The target is an EthD domain-containing protein: MIKVVAVIKAKPELSREEFLHFWNVEHPDYVRKLPGILRYRQNPAIDHRKPWPYSGMAELWFASVADVKVAYEGPEGKELFDHEHHFLADMEWFLAEEVDVPLTPGE

The starting binder is a nanobody: EVQLVESGGGLVQPGRSLTLSCAASGFSIRFYTLGWYRQAPGKQRELVAAILQRRTEYADSVKGRFTISRDNAKNSIYLQMNSLRPEDTALYYCAAYFVNLLDSDYWGQGTQVTVSS

Folding the sequences together gives this model.
Amino acid sequence: MIKVVAVIKAKPELSREEFLHFWNVEHPDYVRKLPGILRYRQNPAIDHRKPWPYSGMAELWFASVADVKVAYEGPEGKELFDHEHHFLADMEWFLAEEVDVPLTPGE
Amino acid sequence: EVQLVESGGGLVQPGRSLTLSCAASGFSIRFYTLGWYRQAPGKQRELVAAILQRRTEYADSVKGRFTISRDNAKNSIYLQMNSLRPEDTALYYCAAYFVNLLDSDYWGQGTQVTVSS
């Protein structure tokens, strides 16, 4: 299983409320169309008196690296990227493996 | 259909500049490593420059003279070649690959750069 980790910055002209509407409310419909998508999570940065370095992080699970390529190469990926243009100033990504570390040793 | 199409090659004098362009169609370049490779007659193809997101890599022979860039909105990459030398003469190829996935590489047909007096 492979995870796409996307670290994002909102467009500076958007309020946090406007940004979260695009991301939390509108954007999931584009993600749901991706072929081979297995799970999707959004992690908005919480409010803070100082600016965080990022606005949030998204996680998208696929069975393999090849499945990530297929999902983003097709028309569904294009539509997803076009929608990001409404609310993202920047996005950086990497592919990750997930390691489950039990908090009790030996489990 | 996936295509990579190079342009901007030509004949130039030593010390001059050229800009190569590579336009991609049939896929978004956003998640790909893209690069410029070159092959001179009788030599092996060599990496000139590569870009993944904002990270760049250059062959030692071109550092400080060549700059790779990308424009995701135009689905294109560029190679700015300054202070050209006769040894830069080669067929320049645009290429794209996806992470470490074998058999995912895309290649252009190449554009000729000739540096001669």

Residues are numbered sequentially along each chain, not by an antibody scheme. The site spans a helical stretch of the target, including V65, K69, Y72, E73 and F81, and a strand carrying D90 to L95. The binder's CDR1 loop lies around target F81, CDR2 meets the strand, and CDR3 covers target V65 and K69. All structures and effects on binding are computed, so treat them as plausible estimates rather than measurements.

The first trial, R54Y/Y106L, has a negative predicted effect. Binder R54 in CDR2 starts with salt bridges to target D90 and E92, and Y106 in CDR3 hydrogen bonds to target K69 and E73. The mutations remove the charge and the hydroxyl suited to those partners. The variant cannot be placed reliably on the target, and neither mutation can be blamed alone.

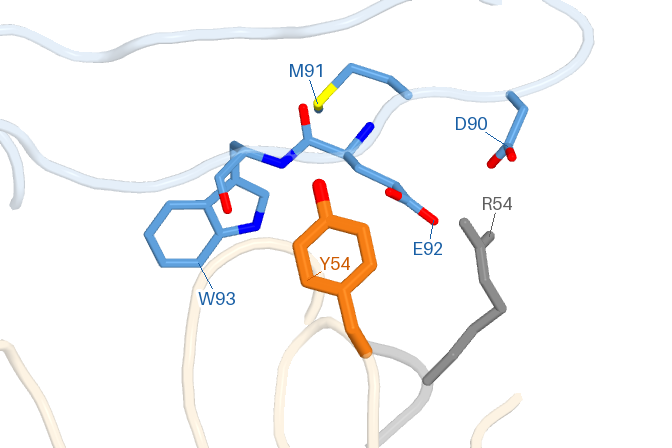
R54Y laid onto the earlier pose near target D90, E92 and W93, with the old side chain gray, the new one orange and target residues blue. Each close-up shows one of several predicted models, with close polar atoms joined by dashes; the text goes by what most predictions agree on, which may be fewer bonds.

S28G, in CDR1, is predicted to be about neutral, so the starting design stays. Serine rests against target F81, whereas glycine only grazes Y72 and F81. The serine's small contact apparently contributes little.

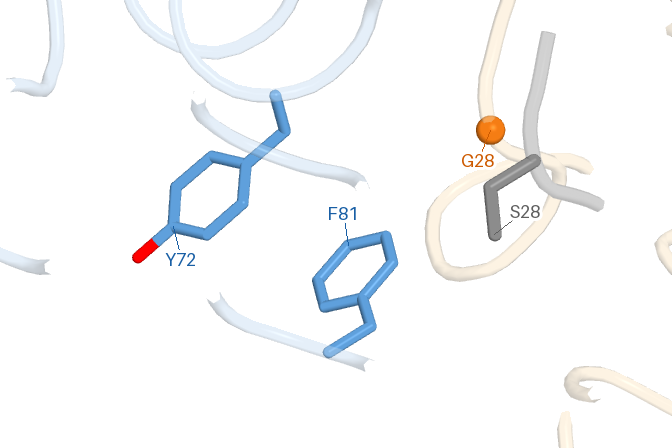
S28G beside target Y72 and F81.

F31M, also in CDR1, has a large positive predicted effect and gives the best design so far. Methionine touches the same target aromatics as phenylalanine does: Y72, F81 and W93. Nearby, binder S28 gains a backbone-to-backbone hydrogen bond with target E73, while binder F27 loses its contact there. A flexible side chain may fit among the three rings better than a fourth rigid ring, letting the loop settle differently.

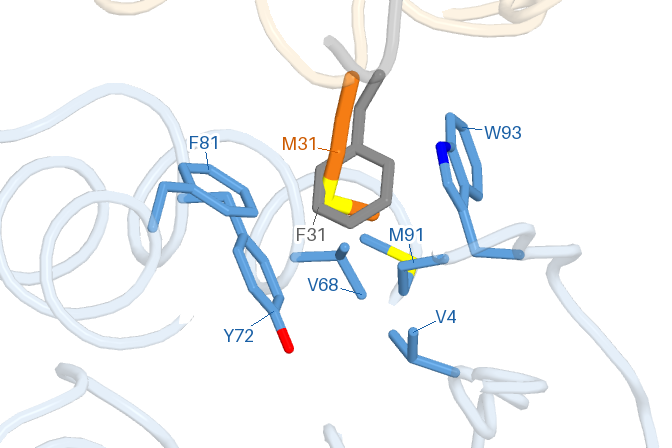
F31M among target residues including Y72, F81 and W93.

With M31 carried forward, R30I makes essentially no predicted difference and is not kept. Both side chains lie against target F81, suggesting that this CDR1 contact can use either the hydrocarbon part of arginine or an uncharged substitute.

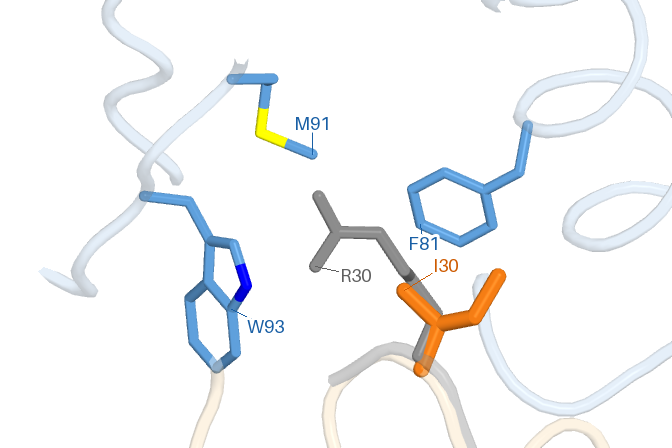
R30I near target F81, M91 and W93.

For L101F, in CDR3, the predicted effect is strongly negative. Leucine nestles against target V65, A66 and K69, but phenylalanine finds no stable contact. The backbone bond from binder S28 also disappears, as do the contacts of binder L52 with target W93 and binder S104 with target K69. The ring probably fits this helix surface poorly enough to disturb the wider interface.

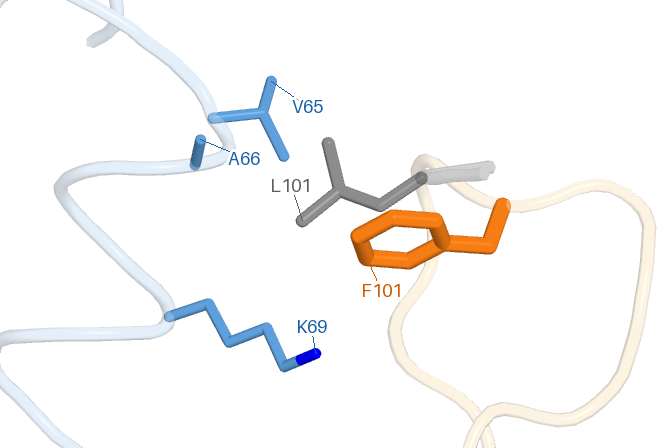
L101F with target V65, A66 and K69.

S104P has a large negative predicted effect. This CDR3 serine touches target K69, and proline does not. Binder D105 gains a salt bridge to that lysine, but binder V99 and L101 leave target V65, and binder S28 loses its backbone bond. Proline restricts the backbone and may bend the loop away from a useful shape.

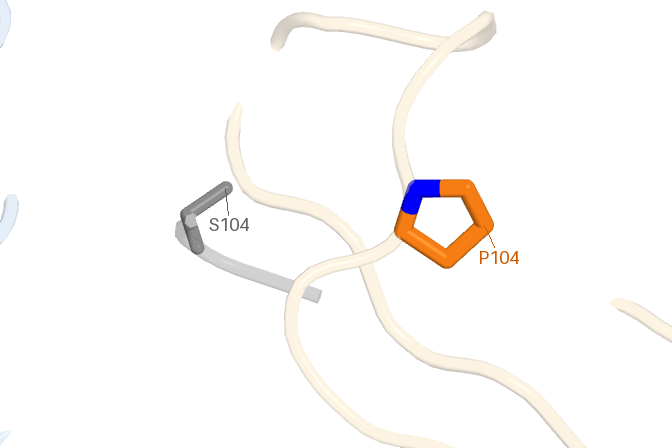
S104P, with the old binder laid onto the new pose.

The predicted effect of S28T/R54K is positive, and both mutations join M31 in the best design so far. Threonine keeps the backbone bond and packing with target E73 and adds a contact with F81, plausibly through its extra methyl group. Lysine preserves both salt bridges to target D90 and E92, though it gives up arginine's packing against E92. Because the mutations arrive together, this trial cannot divide the credit.

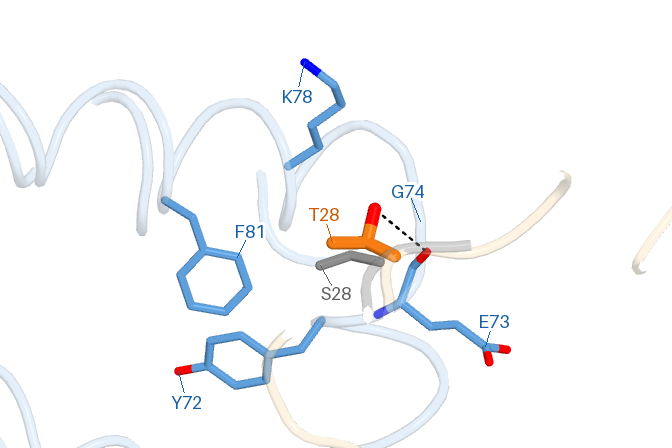
S28T near target Y72, E73 and F81.

N100L/L101F, in CDR3, comes out negative in the prediction. Position 100 has no lasting target contact before or after, while position 101 loses its hold on target V65, A66 and K69. Binder L102 now reaches target V65, apparently without making up the loss.

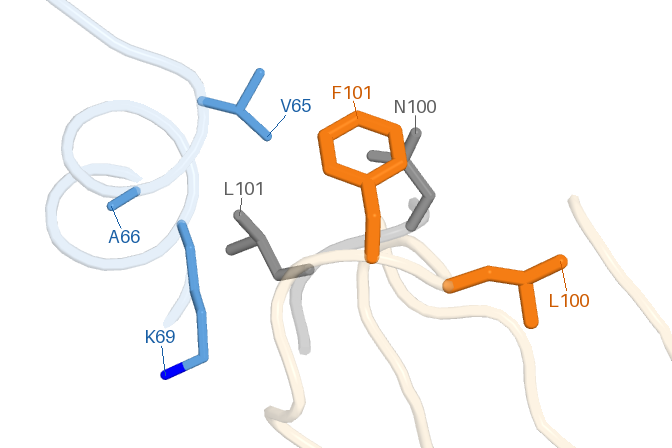
N100L/L101F beside target V65, A66 and K69.

L101V has a negative predicted effect. Valine is hydrophobic too, but it is one carbon shorter and only brushes target V65. It seems to lack the reach that lets leucine also cover target A66 and K69.

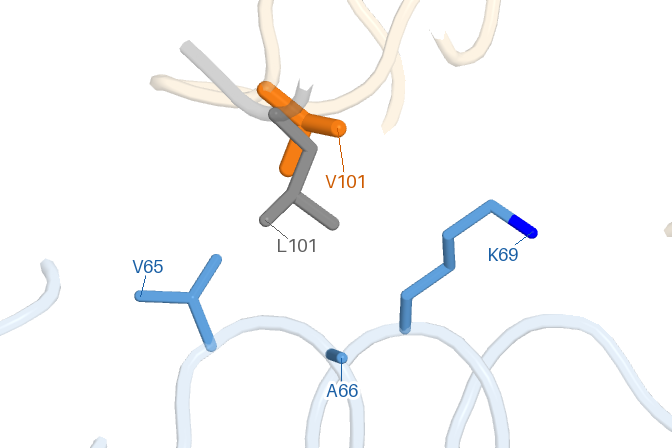
L101V with target V65, A66 and K69.

L101F, now made alone on the design carrying T28 and K54, is predicted to be negative. The ring keeps a contact with target V65 but misses A66 and K69. Phenylalanine is therefore disfavored in this background even without N100L.

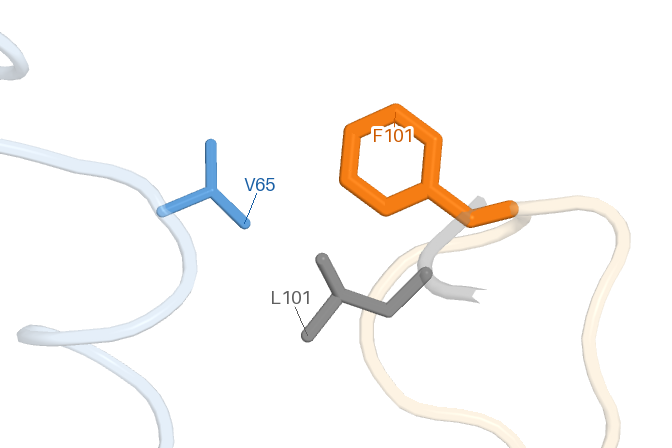
L101F near target V65, with the old binder laid onto the new pose.

With L101W, the predicted effect is negative. Tryptophan holds none of leucine's contacts on the target helix. Smaller and larger hydrophobic residues both fare worse, which suggests that shape matters here more than hydrophobicity alone.

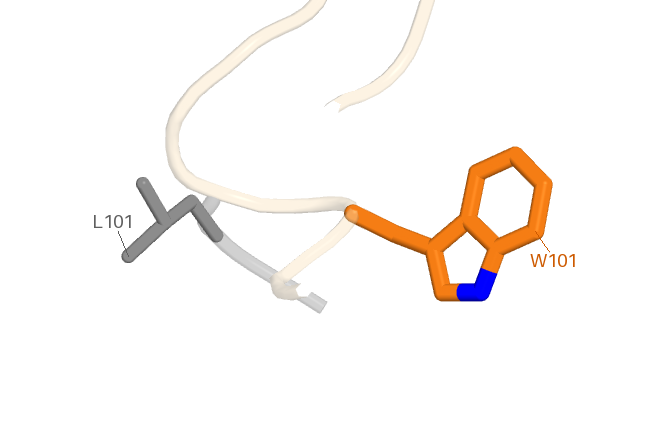
L101W, with the old binder laid onto the new pose.

N100L on its own has a negative predicted effect. Leucine touches target V65 where asparagine has no steady partner, so the contacts do not explain the result. An added contact need not improve a design.

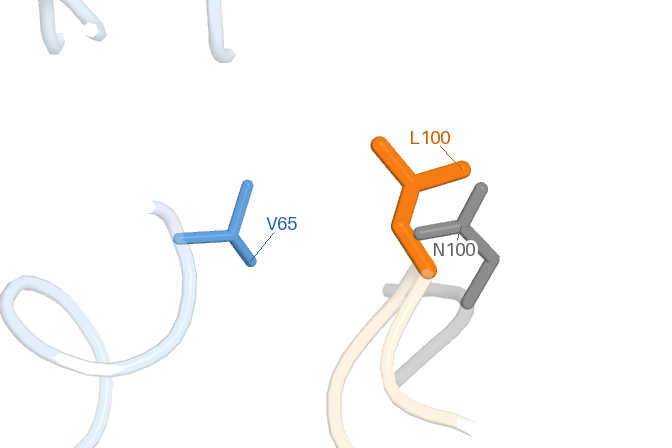
N100L beside target V65.

T28S/Y106F is strongly negative in the prediction. Serine retains the backbone bond to target E73 but loses F81. Phenylalanine, lacking tyrosine's hydroxyl, loses the hydrogen bonds to target K69 and E73, and binder R30 also loses a bond to the backbone of target M91. Since earlier designs tolerate S28, the missing hydroxyl is a likely contributor, although it is not tested alone.

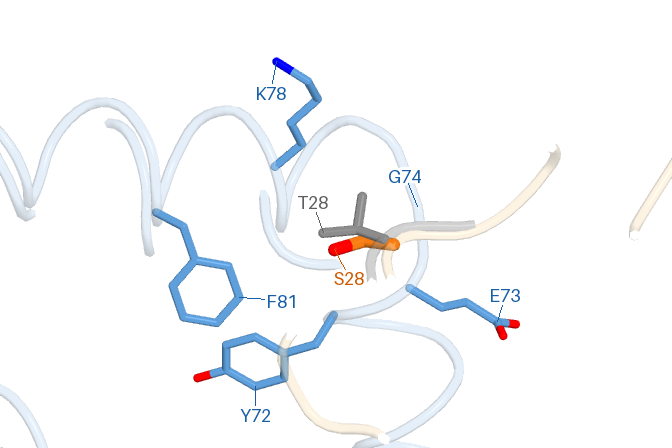
T28S near target Y72, E73 and F81.

F98D, in CDR3, has a large negative predicted effect. Phenylalanine lies against target V65, V68 and K69, whereas the aspartate variant has no dependable bound arrangement. Despite the nearby lysine, a short, charged side chain is probably a poor cover for two valines.

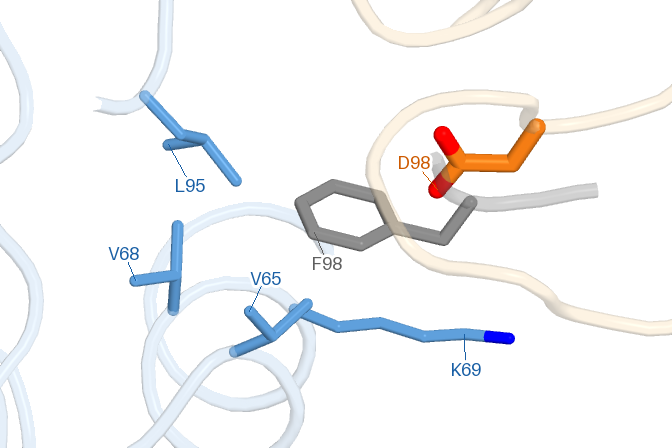
F98D with target V65, V68, K69 and L95.

For L102E, the predicted effect is positive, and the mutation enters the best design so far. Neither residue at this CDR3 position touches the target steadily, and hydrogen bonds from binder R30 to target M91 and binder Q53 to target W93 are lost. The contacts do not account for the gain, though glutamate might suit a solvent-facing position better than leucine.

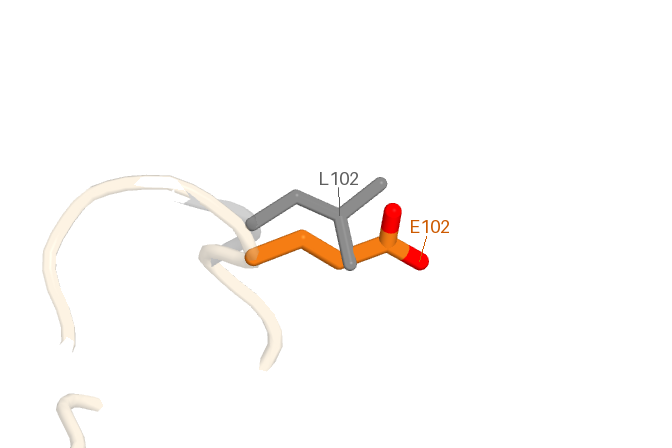
L102E on the binder, with no target residue close enough to draw.

V99R, in CDR3, has a strongly negative predicted effect. Valine sits against target V65 and L95, between helix and strand, while arginine merely skims target W93. Binder R30 and Q53 regain their hydrogen bonds, but these apparently cannot offset replacing a compact hydrophobic residue with a long, charged one.

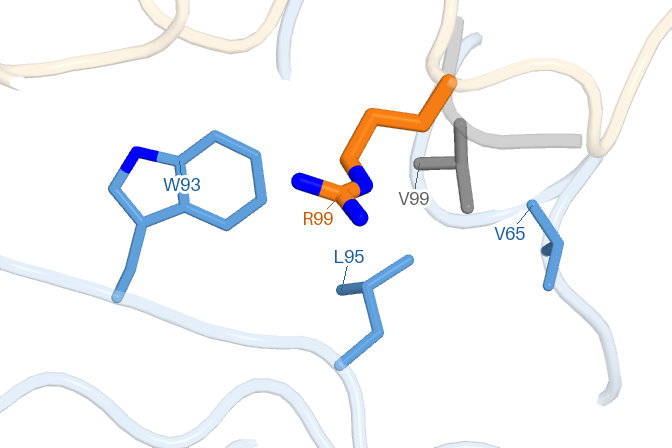
V99R near target V65, W93 and L95.

The best design overall carries S28T/F31M/R54K/L102E: EVQLVESGGGLVQPGRSLTLSCAASGFTIRMYTLGWYRQAPGKQRELVAAILQKRTEYADSVKGRFTISRDNAKNSIYLQMNSLRPEDTALYYCAAYFVNLEDSDYWGQGTQVTVSS

Together these mutations have a large positive predicted effect relative to the start, and the interface is modelled with confidence.

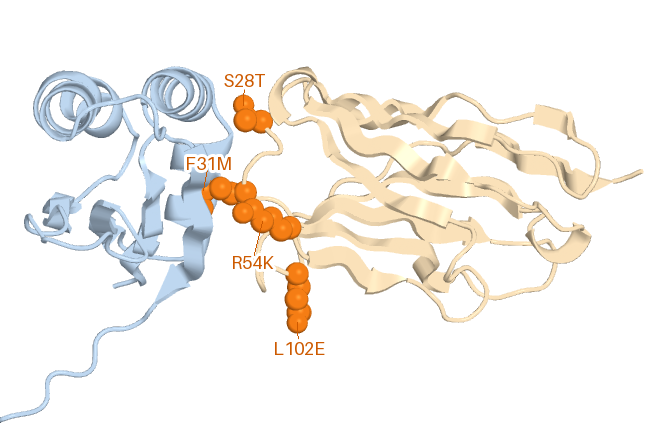
The final complex, with the target pale blue, the binder pale orange and side chains that differ from the start as orange spheres.

Against this target, the predictions favor well-fitted hydrophobic side chains on two patches. The target's aromatic patch of Y72, F81 and W93 prefers flexible methionine to phenylalanine at binder position 31, the clearest single gain. The patch around target V65 is best served by binder F98, V99 and L101, with leucine preferred over valine, phenylalanine and tryptophan at 101.

Around these patches, the favored design supplies polar partners. Binder T28 bonds to the backbone of target E73 while touching F81, binder Y106 hydrogen bonds to target K69 and E73, and binder Q53 bonds to the backbone of target W93. A positive charge at binder position 54 meets target D90 and E92. The evidence for T28, K54 and Y106 comes from paired mutations, and Q53 is never varied. Away from direct contact, the predictions prefer binder N100 and E102 to leucines. They argue against aspartate at 98, arginine at 99 and proline at 104, each of which appears to disrupt the fit of CDR3 against the target's helix.